# Side-chain swaps in a nanobody against a schistosome dynein light chain

This site on the dynein light chain of Schistosomatidae posed a mixed chemical problem. A strand offered backbone hydrogen bonds among small hydrophobic side chains and lysines, while the adjacent helical surface carried glutamates, amides and a tyrosine. A binder had to cover the nonpolar surface without leaving polar groups cut off from water and unpaired.

Target sequence: MTSSDNKLVAVVKYVDMPEEMQNDAVELCYQGMEKFGEECKIATYLKKEFDNRYGKHWHCVVGKSFGSYISHEENKFIFFHLNDYYVILYKAG

Starting nanobody sequence: QVQLVESGGGLVQPGGSLRLSCAASGRTEDIKQLNWVRQPPGKGLEWVSGINFSTGLTVYADSVEGRFTIIRDNDKKMVYLQMTSLKTEDTAVYYCAKDDFLSGQGAGGFDSEGQGTQVTVSS

The two are predicted to dock like this:
């Protein structure tokens, strides 16, 4: 078994978001990891796809360790990790 | 149509293990995701874990992280939920459901018409 390519595990840590959007966030994160591998490029991919699908002013943070405190629109926030990448995706503004 | 049948539940002590099974039959080639959801006594449905059949991605609720593992066996048309380090709060009827847990008509609906499988964690 290779590293993370054959073990794709996500954990939803905190969410205020409809399940369809949650599924999109996790699946797009996987796609971004497959395409790019760098945290900032993954974040850009998620943000741009969510802007396109769900309206503008999405923001995304990708990293392995960070603290955060964020004001967001109701039903527009997810915090999850996919393998060892932690992701915050939310709409504000 | 797809039929999903759950099995493998039982009575177990805290800290114990169980493996639940979800057998799929019918038009199984159309399943995109398969999820485990549970209903604790007197409470609503709670999503537990899911697997995307296209990518192999597994997703877990925070409450079961590190204790539950969803496993797919493509050859047998089976999906399992391996549960370890069970707690009394894991007591529930467990259901498997295809695609989207909340995509059904009405609040908390799911696509499976199965009876579920009872897991009871009690000392």
């Amino acid at each position: 078994m290779t590293s993370s390519d054959n073990k794709l595990v996500a954990v939803v840590k905190y969410v205020d978001m409809p399940e369809e959007m949650q599924n999109d966030a996790v699946e797009l994160c996987y796609q971004g990891m497959e395409k790019f591998g760098e945290e900032c490029k993954i974040a850009t991919y998620l943000k741009k796809e969510f802007d396109n699908r769900y309206g503008k002013h999405w923001h995304c943070v990708v990293g392995k360790s960070f603290g955060s405190y964020i004001s967001h629109e109701e039903n527009k926030f997810i915090f999850f990790h996919l393998n060892d990448y932690y992701v915050i995706l939310y709409k504000a503004g | 149509q797809v039929q999903l049948v759950e099995s493998g539940g039982g009575l177990v002590q805290p800290g114990g293990s169980l493996r639940l099974s979800c057998a799929a039959s019918g038009r199984t080639e159309d399943i995109k995701q398969l999820n485990w959801v549970r209903q604790p006594p007197g409470k609503g449905l709670e999503w537990v874990s899911g697997i995307n059949f296209s990518t192999g991605l597994t997703v877990y609720a925070d409450s079961v992280e590190g204790r539950f593992t969803i496993i797919r066996d493509n050859d047998k048309k089976m999906v399992y939920l391996q549960m370890t380090s069970l707690k009394t709060e894991d007591t529930a009827v467990y259901y498997c459901a295809k695609d989207d847990f909340l995509s059904g008509q009405g609040a908390g609906g799911f696509d499976s018409e199965g009876q579920g499988t009872q897991v009871t964690v009690s000392s």

All structures and binding effects described here were computed, not measured in a laboratory. Residues are numbered sequentially along each chain, without an antibody scheme. Each trial altered the best binder so far, called the parent sequence.

In the starting model, binder T58, Y60 and D62 paired with the backbone of target L8, A10 and V12. Binder D62 and E65 formed salt bridges with target K13, and binder F101 and L102 rested against target E19.

## Trial 1

On this prediction, swapping L to Q at position 57 would weaken binding. Binder L57 had nestled against target L8, V9 and V26, and the variant could not be placed reliably. A polar amide probably suited this hydrophobic patch poorly, and leucine was retained.

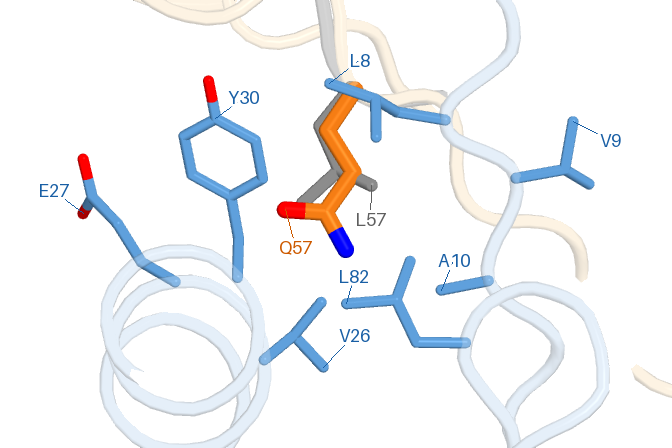
L to Q at position 57, overlaid on the parent pose, with the old side chain gray, the new one orange and target residues, including L8, V9 and V26, blue. Only one of the repeated predictions is pictured each time, with dashes for its possible hydrogen bonds; the discussion ignores those that don't recur across predictions.

## Trial 2

With T to V at position 55, L to V at 57 and T to M at 58, predicted binding came out about equal to that of the parent sequence. The original residues had touched target Y30, the hydrophobic patch and the strand backbone, respectively. The variant's pose was uncertain, so contacts could not explain the tie, and the swaps were dropped.

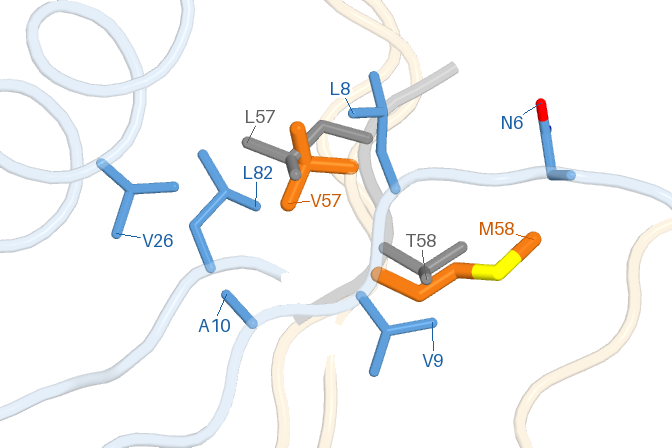
L to V at position 57 and T to M at 58, near target L8, V9 and A10.

## Trial 3

If T was swapped to D at position 55, binding was expected to go down. Binder T55 had leaned on target Y30, and no dependable pose emerged for D55. A carboxylate may have been costly to desolvate beside that ring, with target E27 also nearby. Threonine stayed.

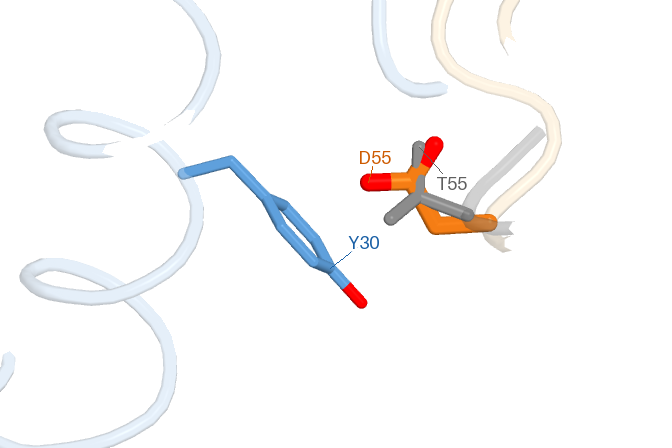
T to D at position 55, overlaid on the parent pose beside target Y30.

## Trial 4

The variant with G to L at position 56 was modelled as a worse binder than the parent sequence and was discarded. Binder G56 had only grazed target L8, and the leucine's contacts were unresolved. The loop may have needed glycine's small size or backbone freedom.

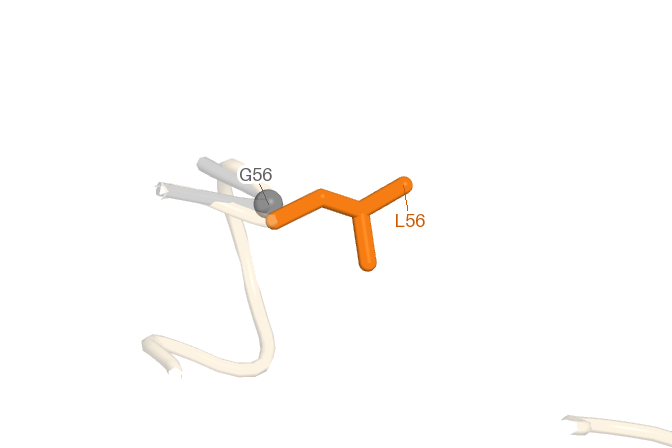
G to L at position 56, overlaid on the parent pose, with no target residue close enough to draw.

## Trial 5

Swapping T to E at position 58 raised predicted affinity relative to the parent sequence. Binder E58 kept the backbone pairing with target L8 and A10. It gave up threonine's additional hydrogen bond to the L8 backbone, but lay along target K7 and formed a salt bridge with it. Reaching this lysine with a longer side chain probably accounted for the gain, and the swap was carried forward.

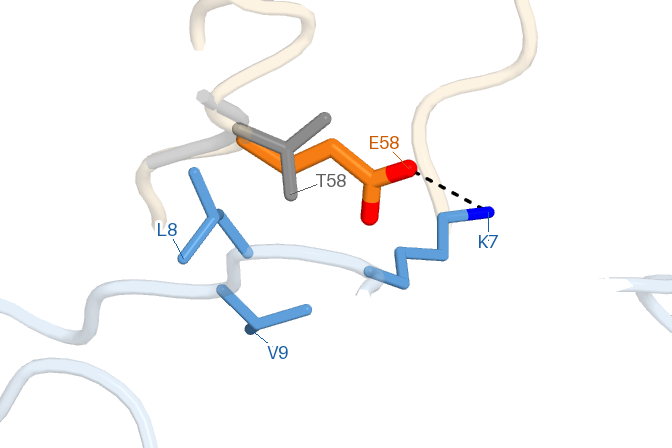
T to E at position 58, with target K7, L8 and V9.

## Trial 6

By this prediction, L to V at position 57 would make little difference to binding. The valine touched target L8 and Y30 in place of L8, V9 and V26, and binder E65 lost its hydrogen bond to target H81. A smaller aliphatic group appeared adequate, but the parent sequence stood.

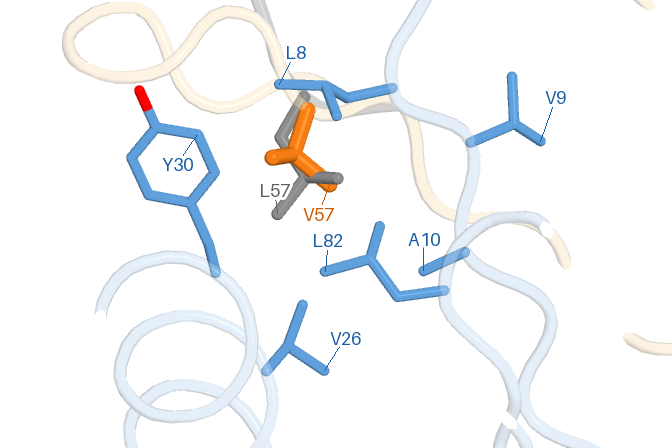
L to V at position 57, among target L8, V9, V26 and Y30.

## Trial 7

With L to I at position 57, V to T at 59 and L to D at 102, computed binding came out far weaker, and the set was rejected. Binder L57 had met the hydrophobic patch, V59 target A10, and L102 target N23. No trustworthy pose was found for the variant. Aspartate near the acidic helix was a plausible liability, although no swap was isolated.

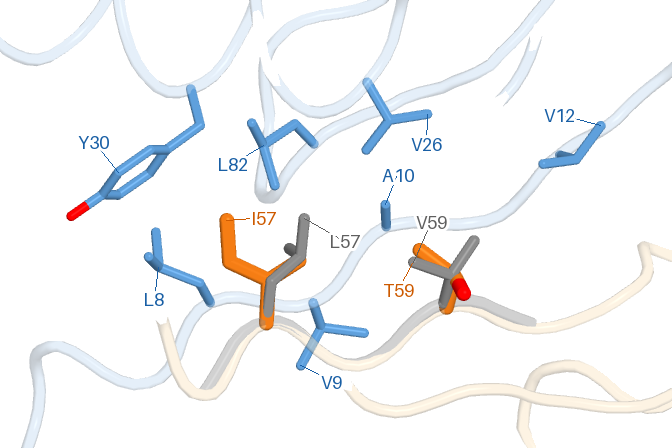
L to I at position 57 and V to T at 59, overlaid on the parent pose near target L8, A10 and V26.

## Trial 8

When Q to T at position 33, L to I at 102 and Q to L at 105 were applied, predicted binding went up. Position 33 lost a glancing contact with target N23, position 102 exchanged packing against N23 for a backbone hydrogen bond to it, and binder L105 newly brushed target E19. Binder F101 also gained contact with N23, while T55 and L57 drew away from target Y30 and V9, respectively. The loop may have settled better on the helix, but no single swap could be credited. All three were carried forward.

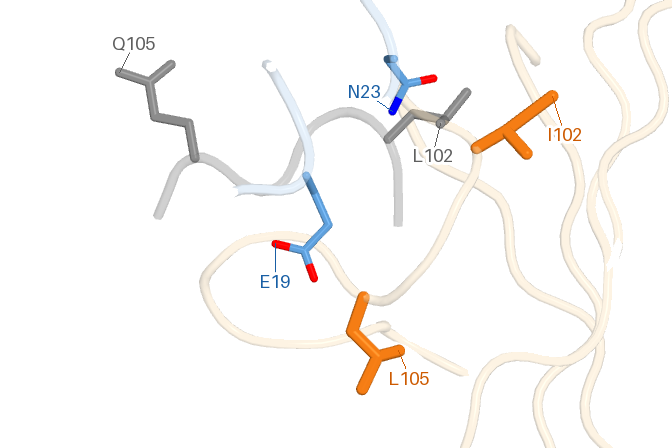
L to I at position 102 and Q to L at 105 near target E19 and N23, with the old binder overlaid on the new pose.

## Trial 9

The variant with F to Y at position 101 was predicted to bind about as well as the parent sequence. Both rings rested on target E20 and N23. Tyrosine added a hydrogen bond to E20, while binder E58 lost its packing against target K7. The new bond may merely have replaced one to water, and phenylalanine was kept.

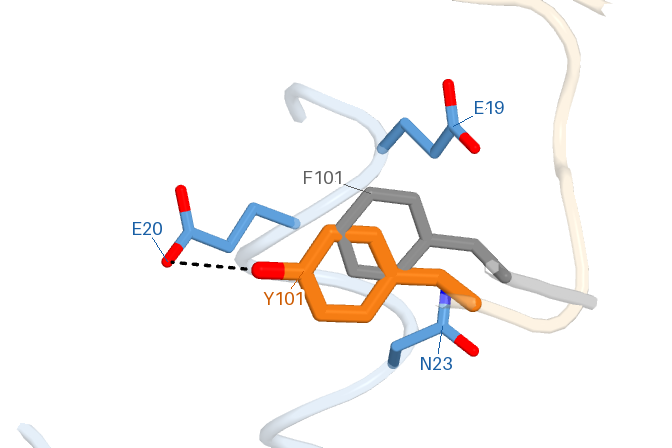
F to Y at position 101, with target E19, E20 and N23.

## Trial 10

Swapping I back to L at position 102 neither clearly raised nor lowered modelled affinity. The backbone hydrogen bond to target N23 survived, leucine added packing there, and binder T55 regained target Y30. Isoleucine was retained, although it seemed unnecessary for the gain in trial 8.

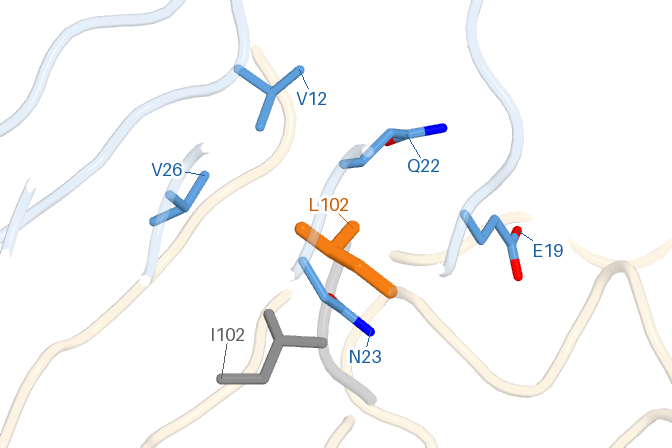
I to L at position 102, near target E19, Q22 and N23.

## Trial 11

On this prediction, S to V at position 103 would make binding far stronger. Serine had scarcely reached target E19, whereas valine sat against target Q22. Binder T55 and L57 gained contacts with target Y30 and L82, respectively, and the backbone of binder L105 bonded to target E19, although binder E58 lost its packing against target K7. The branched, nonpolar side chain probably filled space along the helix and steadied the loop. This variant became the parent sequence.

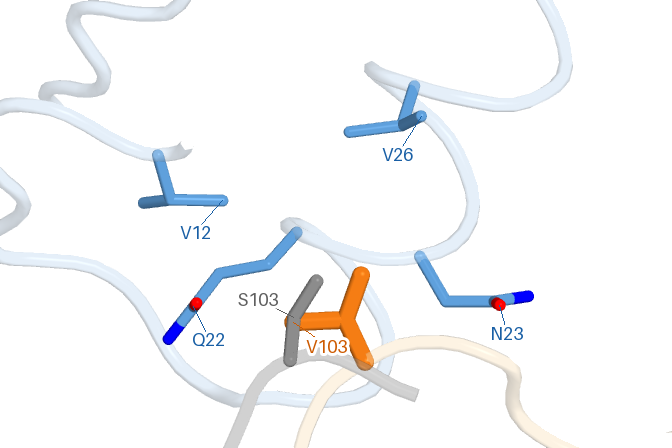
S to V at position 103, with target V12, Q22, N23 and V26.

## Trial 12

With T to P at position 55, V to A at 59 and F to M at 101, predicted binding came out weaker. Proline touched target L8 as well as Y30, methionine added target E19 to E20 and N23, and binder I102 and V103 gained helix contacts. However, alanine nearly lost target A10, and the bond from binder L105 to target E19 disappeared. These losses, or proline's rigidity, may have outweighed the added packing. None of the swaps was kept.

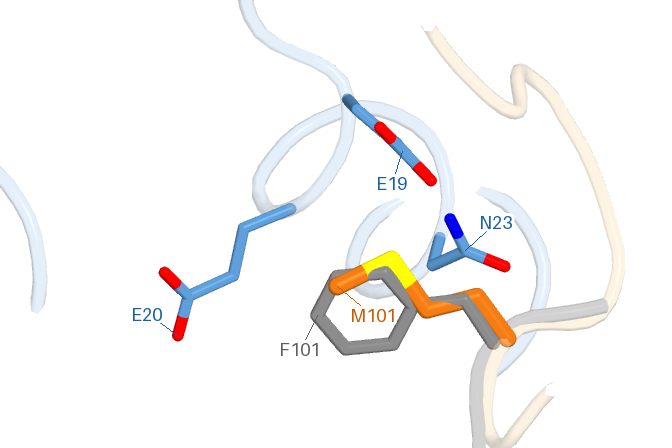
F to M at position 101, with target E19, E20 and N23.

## Trial 13

If I was swapped to N at position 102, binding was expected to fall sharply. Asparagine lost the backbone hydrogen bond to target N23 and only skimmed target E19. Binder F101 left target E20, and binder L105 lost its bond to E19. A hydrophobic side chain here apparently helped hold the loop in place, so isoleucine stayed.

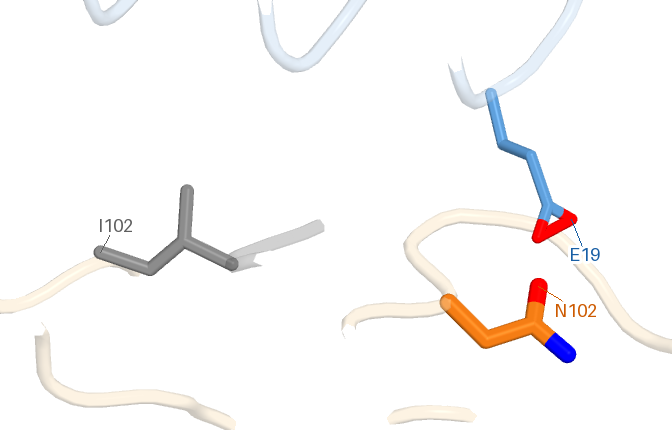
I to N at position 102 near target E19, with the old binder overlaid on the new pose.

## Trial 14

The variant with F to L at position 101 was computed to be about as good a binder as the parent sequence. Leucine kept contact with target N23 but not E20, suggesting that the aromatic ring was dispensable. The swap was not adopted.

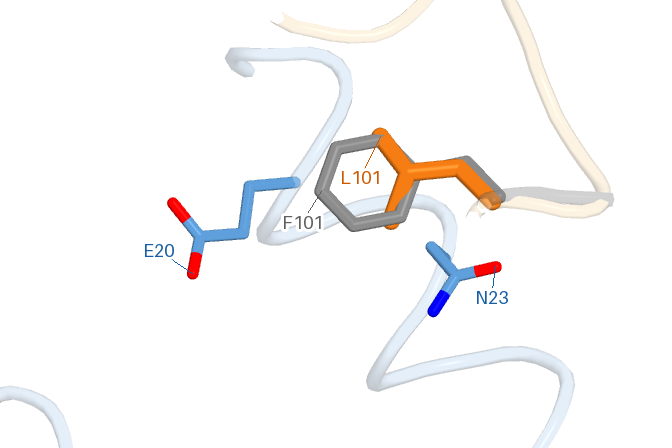
F to L at position 101, with target E20 and N23.

## Trial 15

Together, G to A at position 56, L to H at 57 and G to L at 104 greatly lowered predicted affinity and were discarded. The glycines had lightly touched target L8 and E19, respectively, and the leucine had lain against target L8 and L82. The variant had no reliable pose. Either losing a glycine or putting a polar ring on the hydrophobic patch could have contributed.

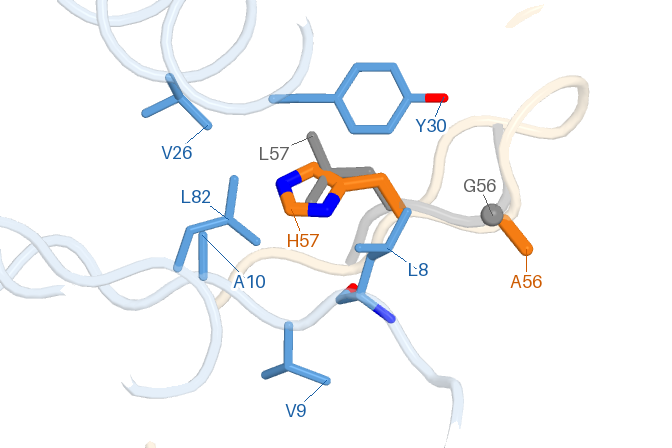
G to A at position 56 and L to H at 57, overlaid on the parent pose near target L8, Y30 and L82.

## Trial 16

By this prediction, T to N at position 55, E to M at 58 and F to R at 101 would leave binding about the same. Asparagine still met target Y30. Methionine preserved the strand pairing and replaced the salt bridge to target K7 with packing. Arginine formed salt bridges with target E20 and D24 and still touched N23, while binder L105 lost its bond to target E19. Gains and losses may have cancelled, and the parent sequence stood.

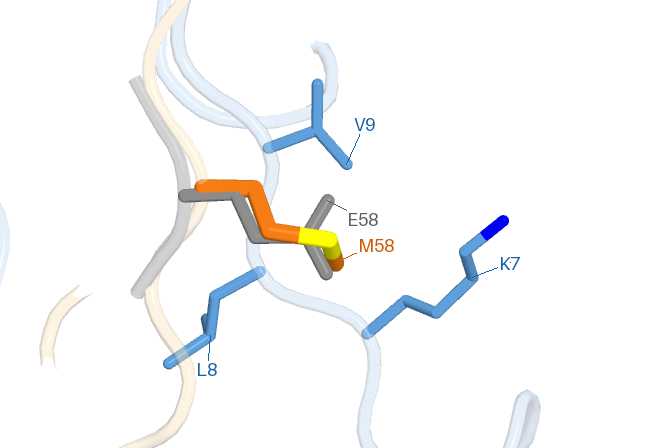
E to M at position 58, with target K7, L8 and V9.

## Trial 17

With L to Y at position 57, modelled binding came out far weaker. Leucine had fitted against target L8 and L82, whereas the tyrosine variant could not be positioned with confidence. The phenol was probably too large or too polar for this patch, and leucine remained.

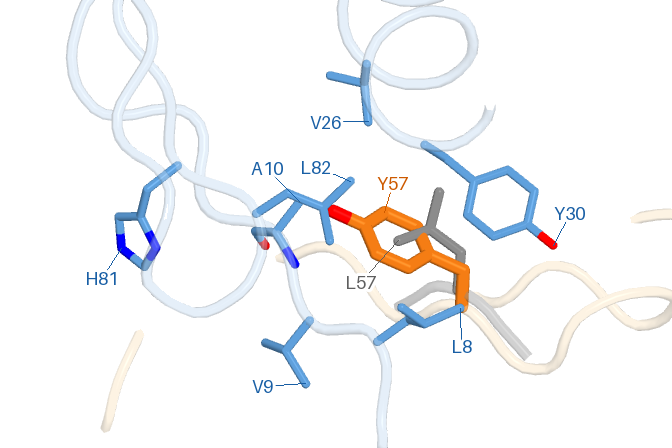
L to Y at position 57, overlaid on the parent pose among target L8, V26, Y30 and L82.

## Trial 18

When I to L at position 102 was applied again, now beside binder V103, predicted binding stayed about flat. The backbone hydrogen bond to target N23 persisted, and V103 gained its own backbone bond to N23, plus packing against target N23 and V26. The extra contacts brought no evident benefit, and isoleucine was kept.

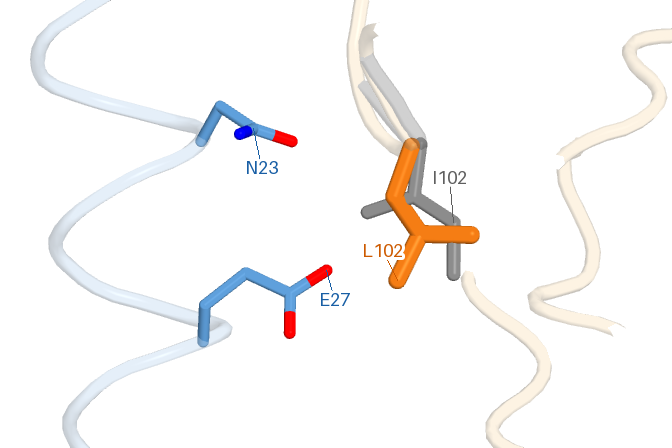
I to L at position 102, with target N23 and E27.

## Final design and preferences of the site

The best design arose in trial 11 and was predicted to bind far better than the start, with a confidently modelled interface. It carried Q to T at position 33, T to E at 58, L to I at 102, S to V at 103 and Q to L at 105.

Final sequence: QVQLVESGGGLVQPGGSLRLSCAASGRTEDIKTLNWVRQPPGKGLEWVSGINFSTGLEVYADSVEGRFTIIRDNDKKMVYLQMTSLKTEDTAVYYCAKDDFIVGLGAGGFDSEGQGTQVTVSS

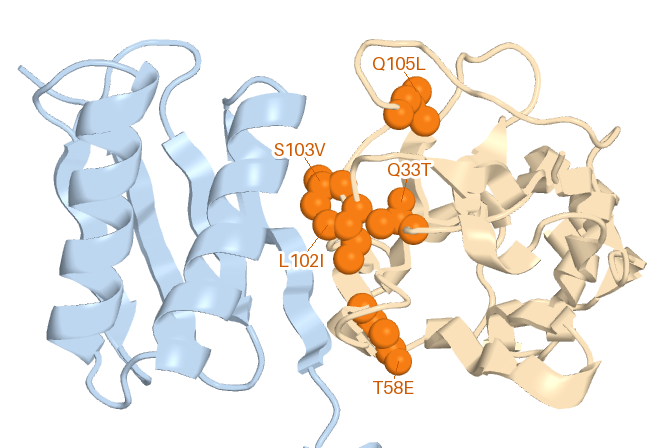
The final complex, with the target pale blue, the binder pale orange and side chains that differ from the start as orange spheres.

Along the target strand, the predictions favored backbone pairing through binder positions 58, 60 and 62, with a long side chain such as glutamate at 58 reaching target K7. Binder V59 covered target A10, and binder D62 and E65, never varied, formed salt bridges with target K13. Position 57 suited a modest aliphatic residue, leucine or valine, and position 55 an uncharged one beside target Y30.

Along the helix, the predictions favored valine at binder position 103 against target Q22, and isoleucine or leucine at 102, with the loop backbone bonding to target N23 and E19. Position 101 tolerated phenylalanine, tyrosine or leucine. The predictions argued against polar or aromatic residues at 57, aspartate at 55, a bulky replacement for glycine at 56, and small polar residues at 102. Replacing binder V59 or G104 was also suspect, but only on the evidence of combined swaps.